Interviewer: The target is the Antitoxin SocA-like Panacea domain-containing protein from Sutterellaceae: MTACEKAIRYLLAKMDEESGDVMTLPVLQKLLYYSQGFSLTMTGKPLFEEDFEVWQMGPVIPALFEKYGKEPGFRILNSSETGDPGLTADEKEGLDQVYLVYGQFSGWKLRDLVLADPLIAGAPIPSVIPKAAMRDAFLARLEVSGAYEADF

The starting minibinder is: SESSEESLKKYYREEEGLDPEELFGTKEDRIEFLEEVIEDTERIIKALKDRLKSGGGESESTLKLIRYIVAELSFFLEILKERLEELESE

Designer: Nothing here is measured; every structure and every effect on binding is a model's prediction.

Interviewer: The first mutant is R13A+Y68A. Binder R13, in helix 1, has no lasting contact, while Y68, in helix 4, rests against target F38, T41, M42 and L142. Would you keep it or drop it?

Designer: Keep it; predicted binding improves. It becomes the template, the best design so far, on which further swaps are made. A68 still touches target F38 and M42. A small side chain may let the helix settle against this largely hydrophobic patch, but R13A could also contribute.

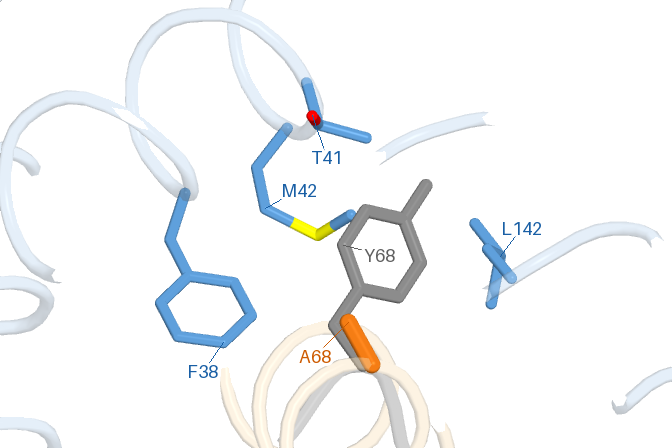
Y68A is shown with the old side chain in gray, the new one in orange, and target F38, T41, M42 and L142 in blue. Here and below, any dashes link polar atoms that lie close in one sampled model; the description keeps to bonds found in a majority of the models.

Interviewer: Binder S4, in helix 1, has no steady partner, and I69, in helix 4, nestles among target F38, Q97, V101 and Y102. How does S4L+I69Y change affinity?

Designer: It is predicted to lower it sharply, so the template stays. L4 reaches target W55 and Y69 keeps the same neighbours, but binder L65 loses target F38. Tyrosine may be too bulky for a site that fits isoleucine, though neither swap is tried alone.

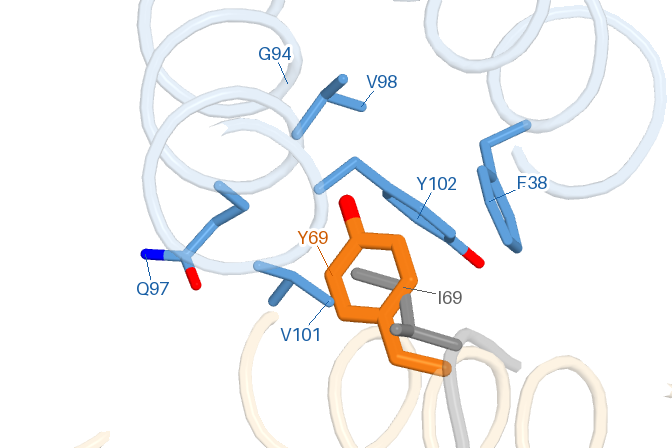
I69Y is shown among target F38, Q97, V101 and Y102.

Interviewer: Neither binder L18, in a loop, nor R83, in helix 4, holds on to the target. Is L18E+R83N an upgrade?

Designer: No, more of a sidegrade in the prediction, and neither swap is kept. Binder E16 picks up target W108, but both new residues stay off the interface, which may be why they matter little.

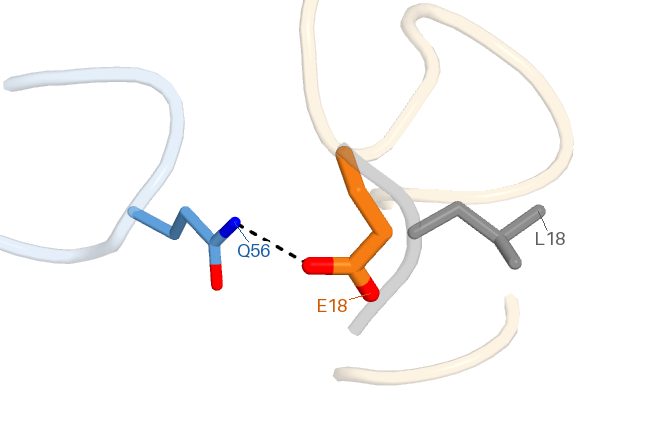
L18E is shown with target Q56.

Interviewer: Binder E16, in helix 1, has no stable contact. E72, in helix 4, lies against target Y34, F38 and F138, hydrogen-bonds to Y102 and forms a salt bridge with R141, close to the like-charged D117. Does E16S+E72T leave binding intact?

Designer: Yes, modelled binding is essentially untouched, and the template stands. S16 meets and hydrogen-bonds to target W108, T72 retains only target F38, and binder F76 gains target Y34. Relief from charge repulsion may offset the lost salt bridge.

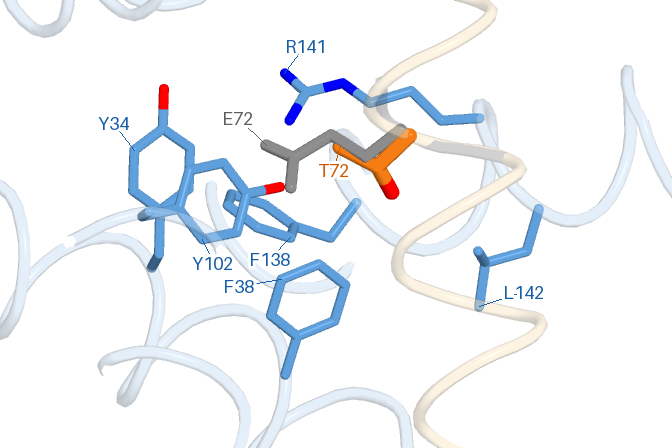
E72T is shown with target Y34, F38, Y102, F138 and R141.

Interviewer: In binder helix 1, Y11 touches target P26, M57, F65 and F74, and E15 touches target M57. Does Y11F+E15Y tend to improve or spoil binding?

Designer: It seems to do neither in the model, so it is left out. Both new rings contact only target F74. The lost contacts apparently count for little, or the added ring makes up for them.

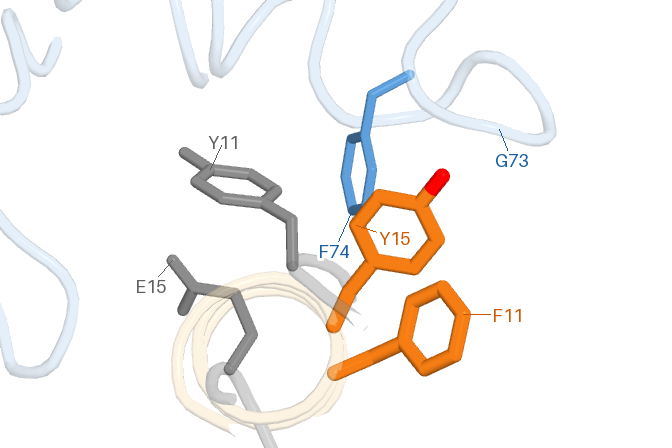
Y11F+E15Y is shown by target G73 and F74, with the old binder laid onto the new pose.

Interviewer: In binder helix 4, V70 grazes target F152, and I79 sits on target A116 and P118. Would you keep V70I+I79V or drop it?

Designer: Either way; predicted binding doesn't shift, so the template remains. I70 rests on target F152, V79 loses target P118, and binder P20 gains target W108. A carbon added at one site and removed at another may roughly cancel.

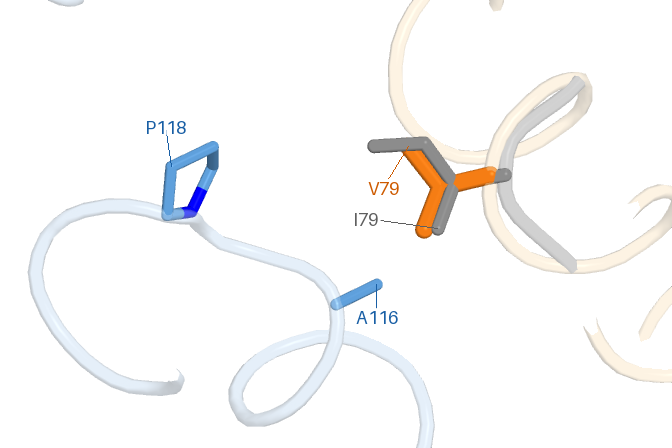
I79V is shown beside target A116 and P118.

Interviewer: Binder S59, in a loop, lacks a regular partner, while T62, in helix 4, touches and hydrogen-bonds to target E93. How does S59D+T62V change affinity?

Designer: The model leaves it about unchanged, and the swaps are set aside. D59 stays free, and V62 still touches target E93 but has no hydroxyl to bond with it. Target D112 gains a salt bridge with binder R30 and a contact with binder V37, which may compensate.

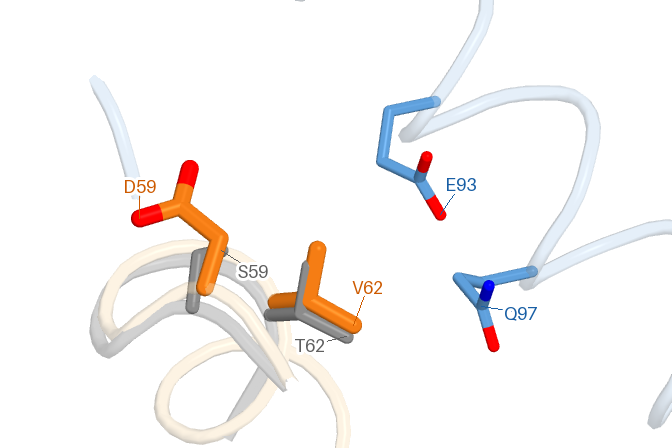
S59D+T62V is shown with target E93 and Q97.

Interviewer: In binder helix 3, R43 hydrogen-bonds to target Q104, and K49 leans on target F152. Is R43Y+K49Y an upgrade?

Designer: No, a predicted sidegrade, which isn't carried forward. Y43 loses contact, while Y49 takes over the lysine's place on target F152. The hydrogen bond is probably worth little, perhaps because water can replace it.

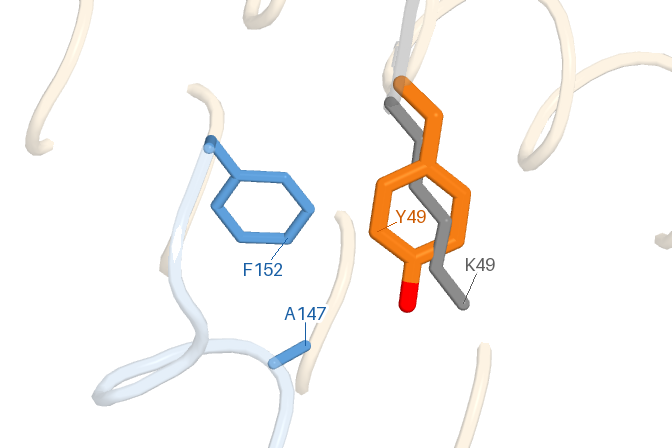
K49Y is shown near target A147 and F152.

Interviewer: Binder E5 and L8, in helix 1, have no settled contacts in the template. Does E5Y+L8F leave binding intact?

Designer: Yes, computed binding is essentially the same, so the template holds. Y5 reaches target W55, I125 and P126, F8 reaches target W55, Q56, M57 and F65, and binder S4 also meets that tryptophan. The contacts don't explain why so much new packing brings no gain.

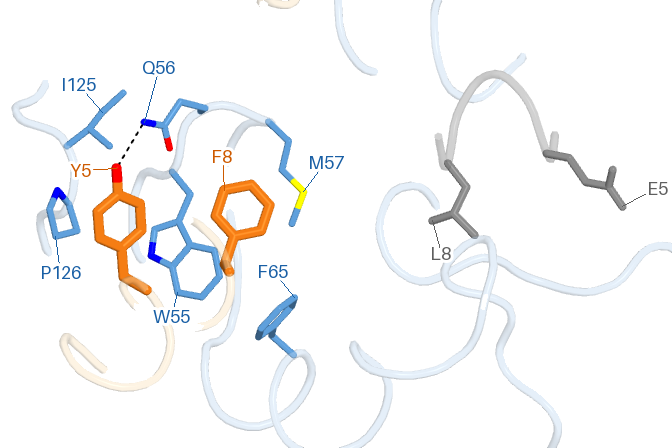
E5Y+L8F is shown with target W55, Q56, M57, F65, I125 and P126, the old binder overlaid on the new pose.

Interviewer: Binder L8 is still unengaged, whereas F76, in helix 4, presses on target L113, A116, D117 and R141. Would you keep L8V+F76S or drop it?

Designer: Keep it; binding is predicted to improve, and both swaps join R13A+Y68A in the template. V8 finds target F74, while S76 only brushes target L113 and A116. Target D112 trades binder F33 for L80, and binder L52 and I69 lose target F152 and Y102, respectively. A small polar residue may sit more comfortably than a ring near the target's charged D117 and R141, but the credit belongs to the pair of swaps.

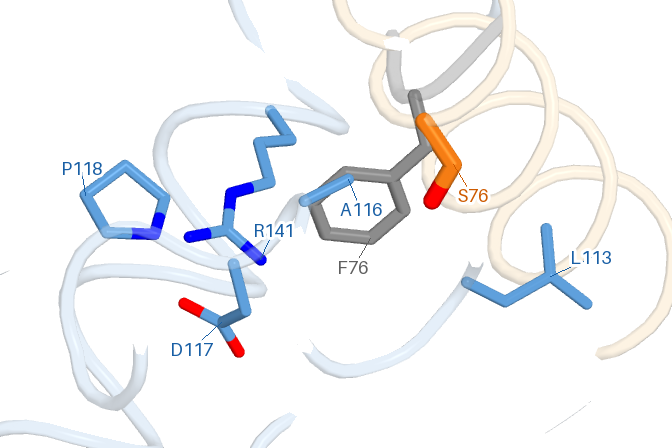
F76S is shown with target L113, A116, D117, P118 and R141.

Interviewer: In helix 1 of this template, S3 has no steady contact and E16 just skims target Q56. How does S3F+E16S change affinity?

Designer: Expected affinity stays about level, and neither swap is adopted. Neither new side chain engages the target, so there is probably little to gain or lose.

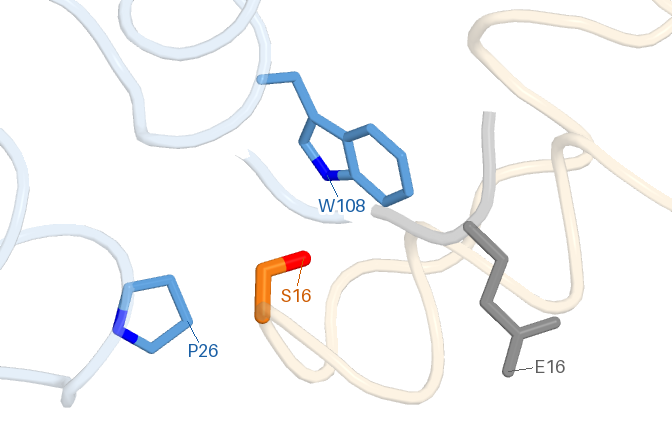
E16S is shown with target P26 and W108, the old binder superimposed on the new pose.

Interviewer: S3F+Y12D changes that free serine along with binder Y12, also in helix 1, which lies on target P26 and M57. Is it an upgrade?

Designer: No, the model makes it a sidegrade, and the template stays. Here F3 contacts target W55, P62, F65 and E66. D12 touches target Q56 and M57 and hydrogen-bonds to the latter's backbone. Binder Y11 gains target L25 and P26, and binder E14 gains target F74. Helix 1 may have several similarly favorable ways to sit.

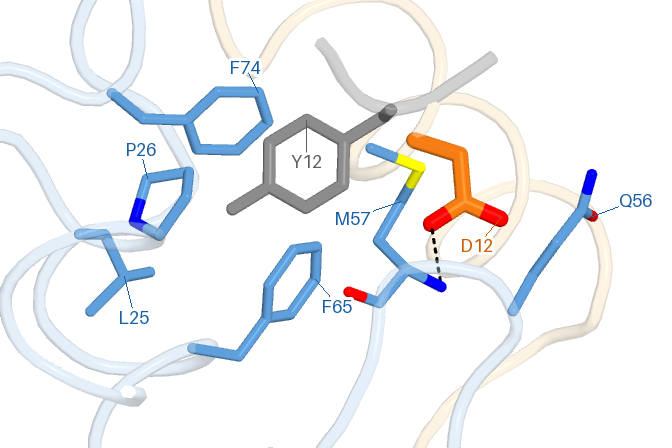
Y12D is shown among target L25, P26, Q56, M57, F65 and F74.

Interviewer: In the same binder helix, E15 makes only glancing contact with target Q56, and S3 remains free. Does S3F+E15S leave binding intact?

Designer: Yes, predicted binding hardly moves, so the mutant isn't retained. F3 meets target W55, and S15 meets target T24 and P26. Binder V8 adds target Q56, and binder Y11 adds target L25 and P26. Again, extra contacts here seem to be worth little.

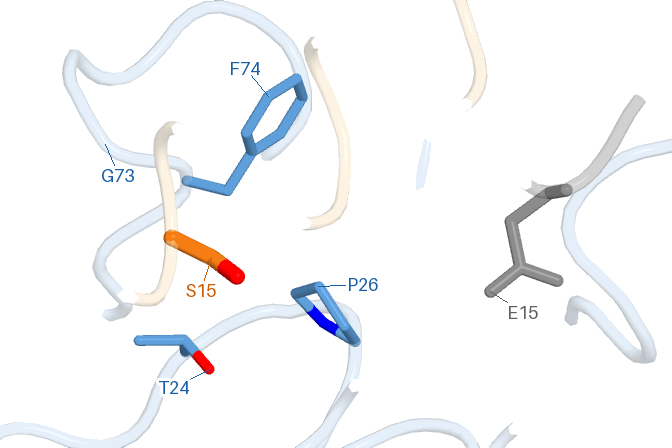
E15S is shown with target T24, P26, G73 and F74, the old binder laid over the new pose.

Interviewer: Binder E15 grazes target Q56, while E72, in helix 4, touches target Y34, F38 and F138 and pairs with R141 near D117. Does E15R+E72P tend to improve or spoil binding?

Designer: It tends to spoil predicted binding and is dropped. R15 has no lasting contact, and P72 keeps only target F38. Binder A68 loses target F38, and binder R83 loses a hydrogen bond to the backbone of target L115. Threonine at 72 sheds similar contacts without a predicted penalty, so I suspect proline, which lacks a backbone amide hydrogen, distorts the helix. A role for E15R can't be excluded.

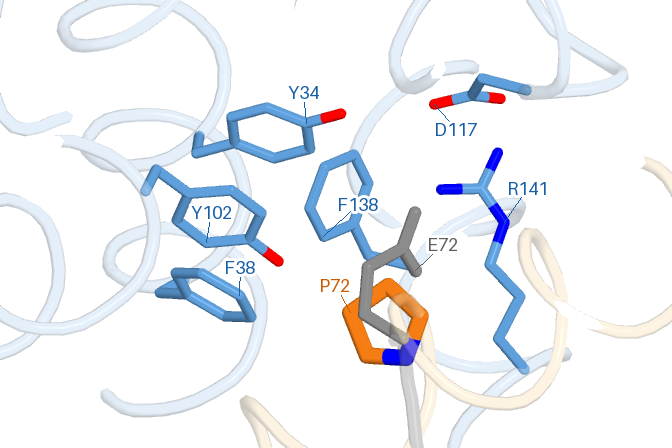
E72P is shown with target Y34, F38, D117, F138 and R141.

Interviewer: Binder E15 and E16, in helix 1, each lightly brush target Q56. Would you keep E15S+E16S or drop it?

Designer: Either way; modelled binding doesn't shift, so the template stands. S15 rests on target P26 and S16 skims target W108. Neither negative charge appears to be needed.

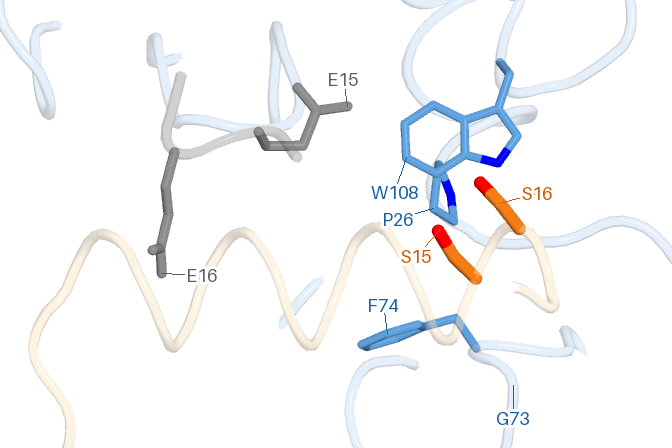
E15S+E16S is shown with target P26, G73, F74 and W108, the old binder overlaid on the new pose.

Interviewer: Binder S3 is unengaged, while binder E72 lies against target Y34, F38 and F138 and forms its salt bridge with R141. How does S3F+E72T change affinity?

Designer: Predicted affinity is about the same, and the template is unchanged. F3 finds no stable partner, T72 touches only target F38, and binder P20 gains target W108. This suggests again that the salt bridge is dispensable, perhaps because the repulsion from target D117 goes with it.

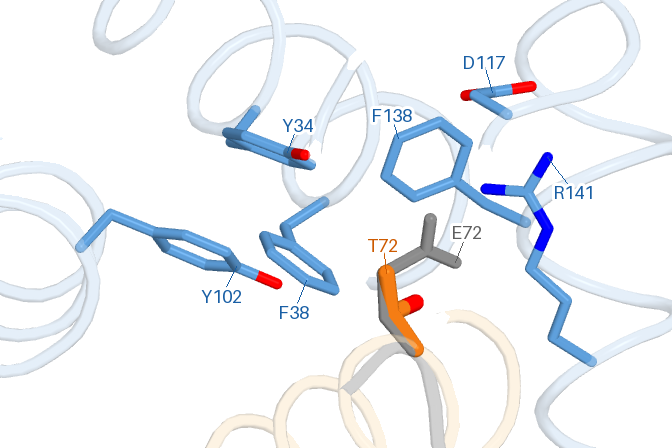
E72T is shown with target Y34, F38, D117, F138 and R141.

Interviewer: Binder L23, in helix 2, rests on target W108, and R51, in helix 3, hydrogen-bonds to target Q97. Is L23Y+R51A an upgrade?

Designer: No, more of a sidegrade in the model, and the swaps aren't kept. Y23 stays on target W108, A51 loses contact, and binder V8 gains target W55. Either a leucine or a ring seems to suit target W108.

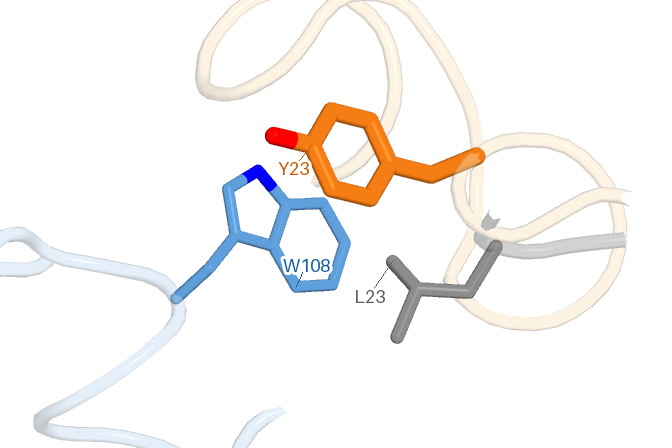
L23Y is shown beside target W108.

Interviewer: Which design comes out best?

Designer: The one carrying L8V+R13A+Y68A+F76S, predicted to bind better than the start, with a confidently modelled interface: SESSEESVKKYYAEEEGLDPEELFGTKEDRIEFLEEVIEDTERIIKALKDRLKSGGGESESTLKLIRAIVAELSFSLEILKERLEELESE

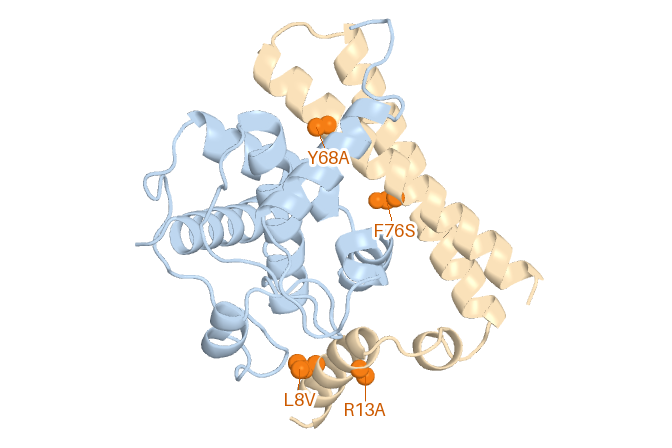
The final complex is shown with the target in pale blue, the binder in pale orange and the changed side chains as orange spheres.

Interviewer: What does this target want from a binder?

Designer: The predictions favor an unbroken helix 4, with aliphatic L65, I69 and L73 against the target patch of F38, M42, V101 and Y102. In binder helix 3, F33, V37, I44 and L48 supply packing, E36 and D40 pair with target K109, and R30 pairs with target D112. Of these binder positions only 69 is varied, so the others' roles are inferred from structure.

The predictions also favor small side chains at binder 68 and 76, though each comes with a companion swap. Added aromatics in helix 1 bring no predicted gain, and the polar bonds from binder 43, 51, 62 and 72 look replaceable. The predictions suggest avoiding a bulky ring at 69 and a proline at 72, though neither is tried alone.